Designing an antibody Fv against a RimM N-terminal domain-containing protein

The target is a RimM N-terminal domain-containing protein from the FCB group of bacteria, and the sequence shown may be a single domain of it. The binding site lies mainly on strands and loops, where hydrophobic side chains sit among charged and polar ones.

Target sequence: MNKVVVRTLKGETIKGYTGDFSRSKPSFLLSSDDGSVRINQIIRLKDLKAVFFVKAFDGNFLYKKKLYFDEDSSYGKRVVVKFKDGEEFIGRVETMHSDSEYSGFFIFPLDTDSNTIRAFILNGSIESIRLYK

Starting design: VH: DVQLQESGPSLVKPSQTLSLTCSVTGDSISSGYWSWIRKFPGNRLEYMGYVDYSGSTYYNPSLKSRISITRDTSKNQYYLDLNSVTTEDTATYYCANNKLEYWGQGTLVTVSA VL: DIVLTQSPATLSVTPGNSVSLSCRASQSVELDLHWYQQKSHESPRLLIKYDWIRASGIPSRFRGRGRGTRFRLSINSVETEDFGMYFCQQSESYPWTFGGGTKLEIK

Backbone model:
């Protein structure tokens, strides 16, 4: 089961676990624990900004983001994603297409010390994309 | 759910000014960029220019000083004026939003004596 | 101005087969290359933005790929509704420019 932080297009944040996430499915099950009861909910991809696969739910607020990354060790495109809400994400993308009516892609942060292991970004949340220079 | 609709005359005589209106619903022209594009016979597309959220404009140099794009935010409309037209300006004219994601239906304007 | 050269000018295909359309830029446009479909008597429809990102509602059989100045639009298993004109467009620098188009027609 993967730890995920789900960000919705309406600005909500939902934390939980998933074992059935797939970019080819319209939805996935998110399981959360409020300390006494496991709560399950169906998350629909069309409603999302992104799904962040994380090391920890709260992250490390003392962590300083790396601004410079080694260019010669990875395959794929290095990009800066600007979201419609103004957030930016710097990562390496797999240029593979979506297999269903849902349009999105995985991005892997260039900063391997980041709390985010990988993110699935929904195309509808993107303002622009540029090459990382 | 942005919708754009072009309106104006379908026939204009040489040397006259071609004037078109784009009516926008589902978004305010006080934000973003609002463009005009034309398609000539033979499927050649030309980006003509824009008016932006501040009223600033950009014009394709190919149109030089013949083009003017204006707006009326109270009507949520923006306009194309193309002066001194010739038969070579015969085209289908489209209005479109930012990044050319939403287009009007297009209006054919024929320049003929 | 950045010139976009599309090839072939016409592509004849039997429904069910796959095709690939080419767009070549006269200088790098980085990721600012977009693809449009235009059927007869319709407005252009955005298919792919920023090289590979499918626009909302676009079927997964449409895929974009690009490298430097060379871009391709692939249509896997062409359907009868796919016939029409296809244009690439760059937004790297003004004036924005379009390719000359590829006509996709039934064989």
């Amino acid at each position: 089961m993967n730890k995920v932080v789900v960000r919705t297009l309406k600005g909500e944040t939902i934390k939980g676990y998933t074992g059935d996430f797939s970019r080819s499915k319209p939805s996935f099950l998110l399981s959360s624990d409020d300390g006494s009861v496991r709560i399950n909910q169906i998350i629909r991809l069309k409603d999302l900004k992104a799904v962040f696969f994380v090391k920890a739910f709260d992250g490390n607020f003392l962590y300083k983001k790396k601004l410079y990354f080694d260019e010669d060790s990875s395959y794929g495109k290095r990009v800066v994603v600007k979201f419609k809400d103004g957030e930016e994400f710097i990562g390496r993308v797999e240029t593979m297409h979506s297999d269903s009516e849902y349009s999105g892609f995985f991005i892997f942060p260039l900063d391997t010390d980041s709390n985010t292991i990988r993110a699935f970004i929904l195309n509808g949340s993107i303002e622009s994309i540029r090459l990382y220079k | 759910d942005v919708q754009l609709q072009e309106s104006g005359p379908s026939l204009v005589k040489p040397s006259q000014t071609l004037s078109l209106t784009c009516s926008v619903t589902g978004d305010s022209i006080s934000s973003g960029y609002w463009s005009w594009i034309r398609k000539f016979p033979g499927n050649r597309l030309e980006y003509m220019g824009y008016v932006d959220y501040s009223g600033s404009t950009y014009y394709n140099p190919s149109l030089k000083s013949r083009i003017s794009i204006t707006r009326d935010t109270s009507k949520n409309q923006y306009y194309l004026d193309l002066n001194s037209v010739t038969t070579e300006d015969t085209a289908t004219y489209y209005c479109a939003n930012n990044k050319l994601e939403y287009w009007g239906q297009g209006t054919l304007v024929t320049v003929s004596a | 101005d950045i010139v976009l050269t599309q090839s072939p000018a016409t592509l004849s295909v039997t429904p069910g087969n796959s095709v690939s359309l080419s767009c070549r830029a006269s200088q790098s446009v980085e990721l600012d290359l977009h693809w449009y479909q235009q059927k007869s008597h319709e407005s252009p429809r955005l298919l792919i933005k920023y090289d590979w990102i499918r626009a909302s509602g676009i079927p997964s059989r449409f895929r974009g790929r690009g490298r430097g100045t060379r871009f391709r639009l692939s249509i896997n298993s062409v359907e009868t509704e796919d016939f029409g004109m296809y244009f690439c467009q760059q937004s790297e620098s003004y004036p924005w420019t379009f390719g000359g188009g590829t006509k996709l027609e039934i064989k």

Binder residues carry H: for the heavy chain or L: for the light chain, and target residues have no prefix. Numbering is sequential along each chain. All structures and binding effects here are computed predictions, so experiments could tell a different story. The starting design serves as the first lead.

1. Problem: What do L:K49S, L:Y50S, L:R54W and L:A55V do together? In and beside CDR-L2, L:K49 grazes N123 and I126, L:Y50 rests on S128, and L:A55 brushes S103. L:R54 hydrogen-bonds to the backbones of S98 and S100, and through its own backbone to N123. Solution: The predicted loss is large, and the edits are dropped. The variant has no reliable pose. Losing arginine's hydrogen bonds or tyrosine's packing could be responsible, but this trial cannot separate the edits.

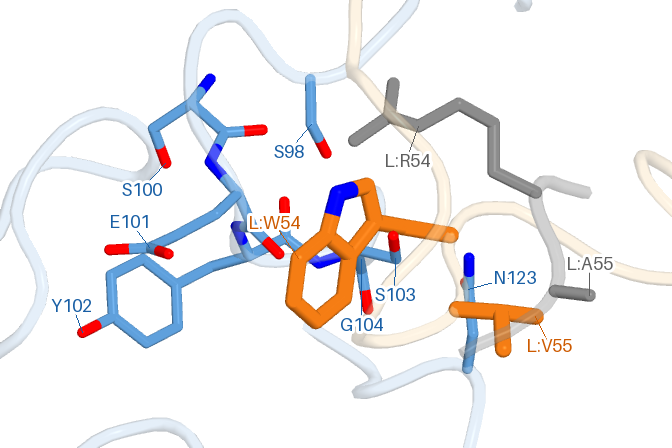
L:R54W and L:A55V are laid onto the lead's pose near S98, S100, S103 and N123, with old side chains gray, new ones orange and target residues blue. Here and below, any dashes link polar atoms that lie close in one sampled model; the discussion ignores those that don't recur across predictions.

2. Problem: How does L:Y50L fare alone, replacing the ring that lies against S128? Solution: It is expected to be a much weaker binder, so L:Y50 stays. The binder cannot be placed with confidence. Leucine is hydrophobic too, which suggests that the position needs tyrosine's flat ring, its hydroxyl or both.

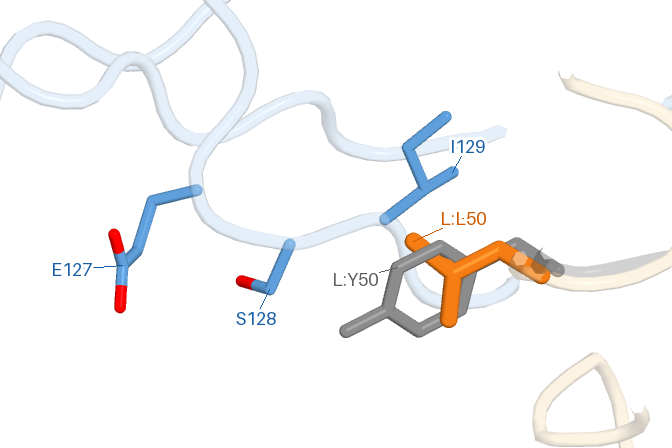
L:Y50L is shown with E127, S128 and I129.

3. Problem: In CDR-L1, L:D32 makes no lasting contact with the target. What follows from L:D32S? Solution: Predicted affinity is higher, and this variant becomes the current lead. Serine makes no lasting contact either, so contacts do not explain the gain. One possibility is that an unpaired charge near the interface is costly to shield from water, and a small neutral residue avoids that cost.

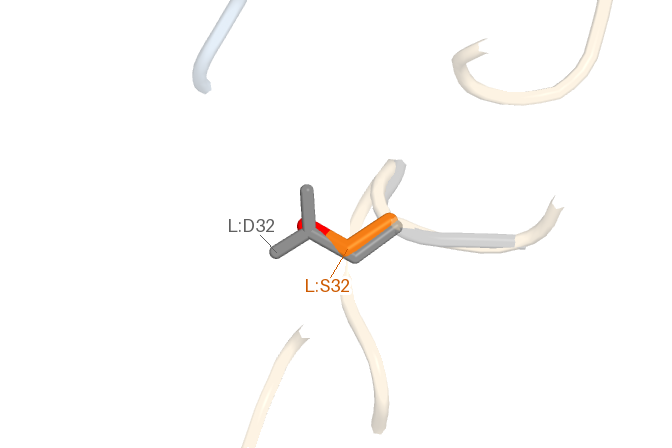
L:D32S is shown, with no target residue close enough to draw.

4. Problem: Next door, L:L31 nestles against K77, I129, R130 and L131. What is the effect of L:L31I? Solution: Predicted affinity is about the same, and leucine is kept. Isoleucine touches the same residues, so the patch appears to accept different branching in an aliphatic side chain of equal size.

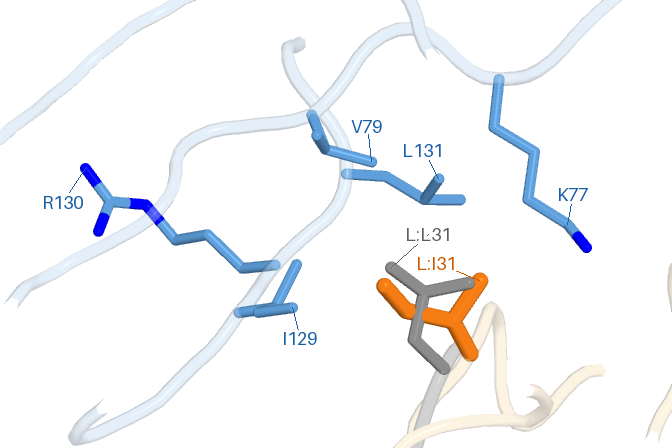
L:L31I is shown with K77, V79, I129, R130 and L131.

5. Problem: What happens when L:L31W puts tryptophan against that same patch? Solution: The variant comes out far behind in the prediction and is set aside. No dependable pose emerges, so its contacts are unknown. The rigid double ring is probably too bulky for a space that suits leucine.

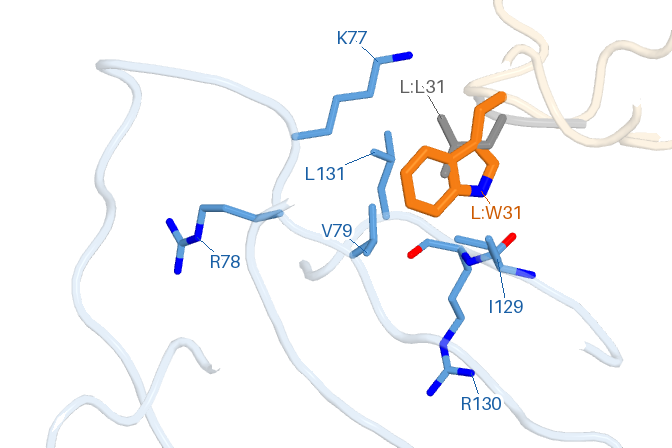
L:L31W is laid onto the lead's pose beside K77, V79, I129, R130 and L131.

6. Problem: How do L:K49P, L:Y50H, L:R54K and L:A55G fare as a set? In the current lead, L:Y50 meets S128 and L:R54 hydrogen-bonds with S100 and N123, while L:K49 skims N123 and I126 and L:A55 skims S103. Solution: Predicted affinity is far lower, and none of the edits is kept. The pose is again uncertain. Histidine and lysine may be poor substitutes for tyrosine's larger ring and arginine's forked hydrogen-bonding group, and proline and glycine may disturb the backbone. Their separate effects are unknown.

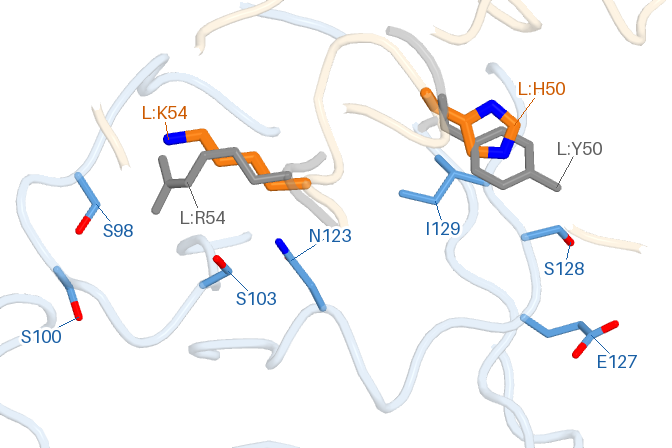
L:R54K and L:Y50H are laid onto the lead's pose near S100, N123, S128 and I129.

7. Problem: In CDR-L1, L:E30 leans on L131 and forms a salt bridge with K133. What does the shorter acid of L:E30D do? Solution: It brings a predicted gain and joins L:D32S in the current lead. Aspartate gives up the salt bridge, lies against R130 and L131, and hydrogen-bonds to the L131 backbone. A short side chain fastened to a strand may be worth more than a flexible, exposed pair of charges.

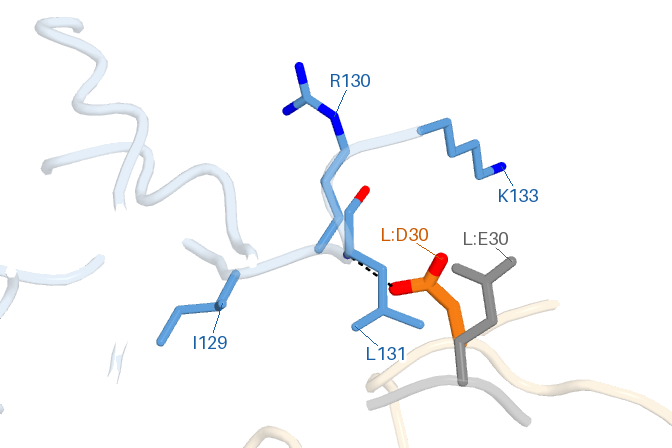
L:E30D is shown with I129, R130, L131 and K133.

8. Problem: What comes of combining L:D30E, L:S32D, L:A55E and, in CDR-L3, L:W96Y? Of the old residues, only L:D30 steadily touches the target, at R130 and L131. Solution: A large predicted loss leaves the current lead in place. L:E30 trades the backbone hydrogen bond for the K133 salt bridge, L:D32 just reaches I129, and L:E55 and L:Y96 find no stable partner. Undoing two favorable edits probably contributes, though the other changes may add to the loss.

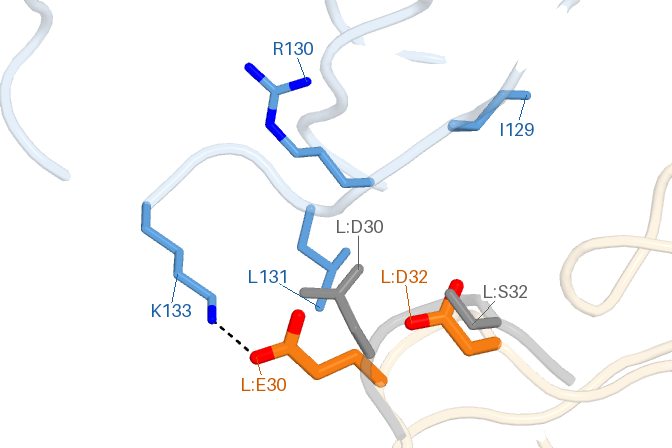
L:D30E and L:S32D are shown with I129, R130, L131 and K133.

9. Problem: In CDR-L2, L:D51 forms a salt bridge with K77. How does L:D51V compare? Solution: It comes out about level in the prediction and is not adopted. Valine has no persistent target contact, but L:W52 and framework residue L:R67 now press against K77. This packing may offset the lost salt bridge, or the bridge may have been worth little.

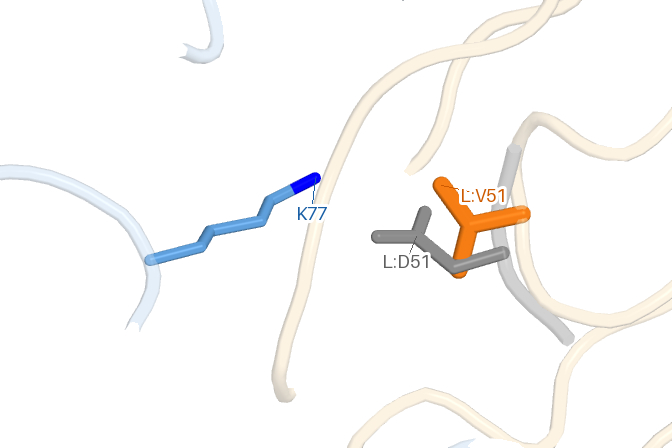
L:D51V is shown with K77.

10. Problem: What if L:D51V comes with L:D30E, L:S32D and L:A55E? Beforehand, L:D51 pairs with K77 and L:D30 holds R130 and L131, while L:S32 and L:A55 lack steady contacts. Solution: This variant is expected to be a far weaker binder and is discarded. The K77 salt bridge and L131 hydrogen bond disappear, and L:L31 leaves I129. L:E30 pairs with K133, L:D32 grazes I129, L:S60 meets E101, and L:E55 has no regular partner. Since L:D51V alone is about neutral, the edits shared with trial 8 are the likelier cause.

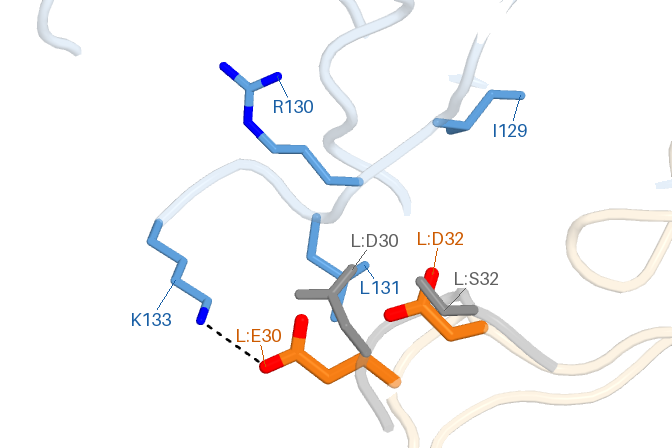
L:D30E and L:S32D appear beside I129, R130, L131 and K133.

11. Problem: What results from H:Y33K in CDR-H1 and H:N98D in CDR-H3, together with L:D51V and L:A55M? Among the old residues, only L:D51 has a steady target contact, its salt bridge with K77. Solution: The variant comes out ahead in the prediction, and all four edits enter the current lead. None of the new side chains consistently touches the target. Elsewhere, L:K49 gains a hydrogen bond to the I126 backbone and L:R67 settles against K77. The benefit may be indirect, through the positioning of the binder's loops, and no single edit can be credited.

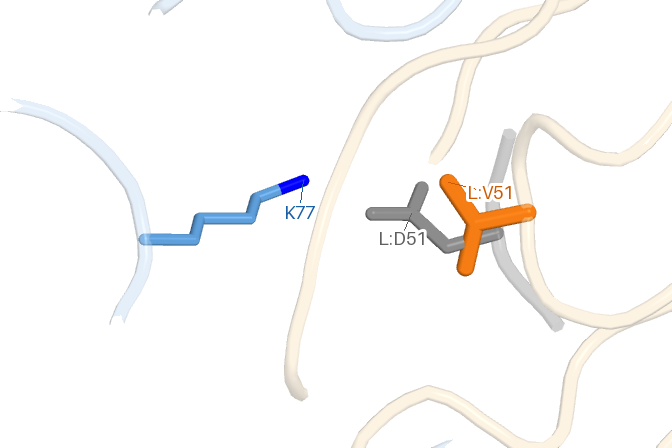
L:D51V appears beside K77.

12. Problem: L:L31 now rests on I129, R130 and L131. What does L:L31F do? Solution: Predicted affinity is much lower, so leucine stays. Phenylalanine keeps those contacts and adds V79, but L:R67 loses its hold on K77. The ring may crowd the surrounding interface, so touching more of the target need not mean fitting it better.

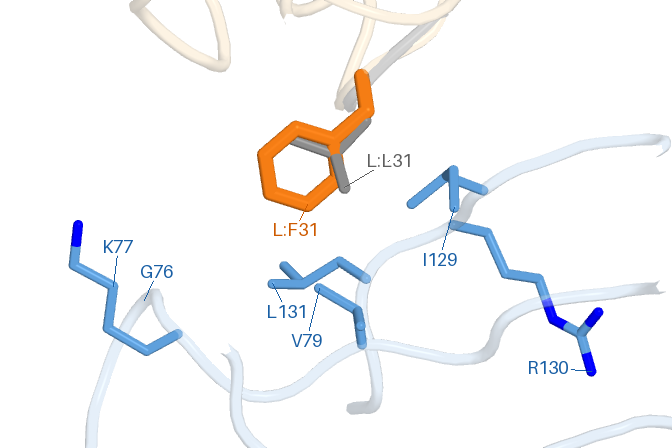
L:L31F is shown with G76, K77, V79, I129, R130 and L131.

13. Problem: How does the current lead respond to H:S31R, H:D98N, L:D30E and L:S32D? L:D30 engages R130 and L131, and the other old residues have no sustained target contact. Solution: The result is a predicted loss, and the edits are dropped. Neither new heavy-chain residue gains a steady contact. L:E30 again swaps the backbone hydrogen bond for K133, L:D32 brushes I129, L:L31 loses I129, and L:W52 picks up M96. The resemblance to trials 8 and 10 points to the light-chain reversions, without isolating them.

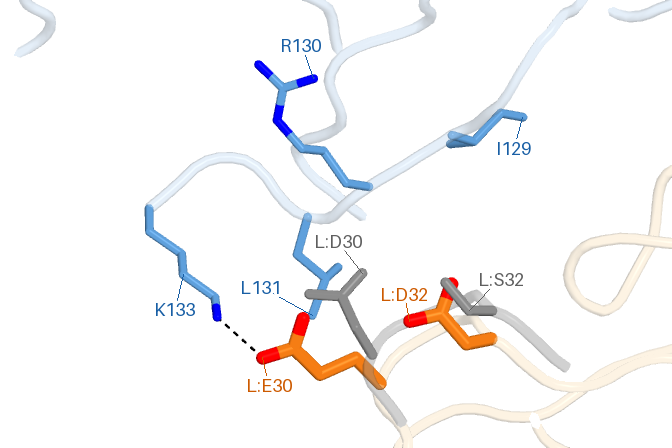
L:D30E and L:S32D are drawn with I129, R130, L131 and K133.

14. Problem: What is the effect of L:L31Y, at the leucine that contacts I129, R130 and L131? Solution: It is expected to be a weaker binder, and the current lead stands. Tyrosine retains those contacts, reaches V79 and hydrogen-bonds to the G76 backbone, while L:W52 parts from H97 and L:R67 from K77. Ring bulk again seems to be the trouble, and the new hydrogen bond may explain why the loss is smaller than with phenylalanine.

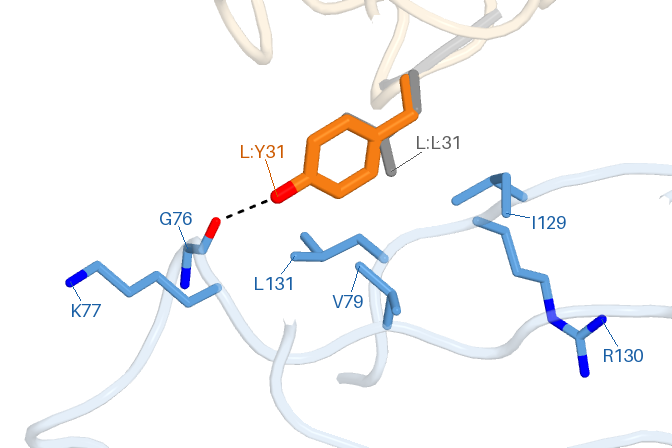
L:L31Y is shown with G76, K77, V79, I129, R130 and L131.

The best design overall comes from trial 11 and carries H:Y33K, H:N98D, L:E30D, L:D32S, L:D51V and L:A55M. It is expected to be a much stronger binder than the starting design, and its interface is modelled with confidence.

Final design: VH: DVQLQESGPSLVKPSQTLSLTCSVTGDSISSGKWSWIRKFPGNRLEYMGYVDYSGSTYYNPSLKSRISITRDTSKNQYYLDLNSVTTEDTATYYCANDKLEYWGQGTLVTVSA VL: DIVLTQSPATLSVTPGNSVSLSCRASQSVDLSLHWYQQKSHESPRLLIKYVWIRMSGIPSRFRGRGRGTRFRLSINSVETEDFGMYFCQQSESYPWTFGGGTKLEIK

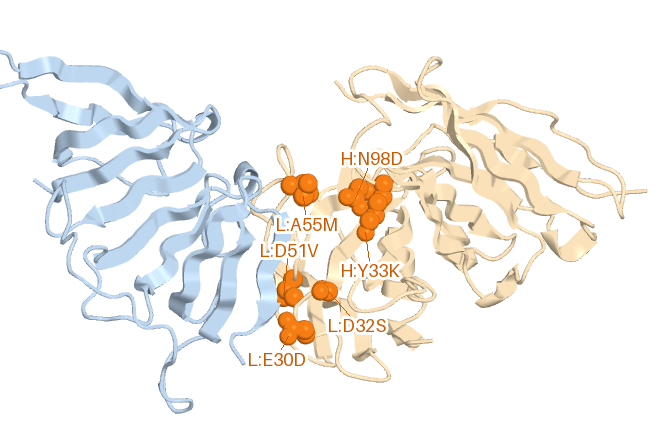
The final complex is shown with the target pale blue, the binder pale orange and side chains that differ from the start as orange spheres.

The predictions favor an interface carried by CDR-L1 and CDR-L2, centered on the target strand from E127 to L131. In CDR-L1, they prefer a short acid that reaches the L131 backbone (L:D30), a medium aliphatic side chain (L:L31, or isoleucine), and a small neutral neighbor (L:S32). In CDR-L2, they favor keeping the ring of L:Y50 against S128 and I129.

Other contacts are modelled but not tested singly. Hydrophobic L:W52 and L:I53 together cover V93, F105, I126 and I129, while L:R54 and L:K49 hydrogen-bond to the target backbone. L:R67 lies against K77 and L131, and H:K99 pairs with E127. The salt bridges to K77 and K133 appear dispensable, and the trial 11 edits are supported only as a group. The predictions argue against aromatic rings in place of L:L31, restoring L:E30 and L:D32, and replacing L:Y50, whether alone or along with L:K49, L:R54 and L:A55.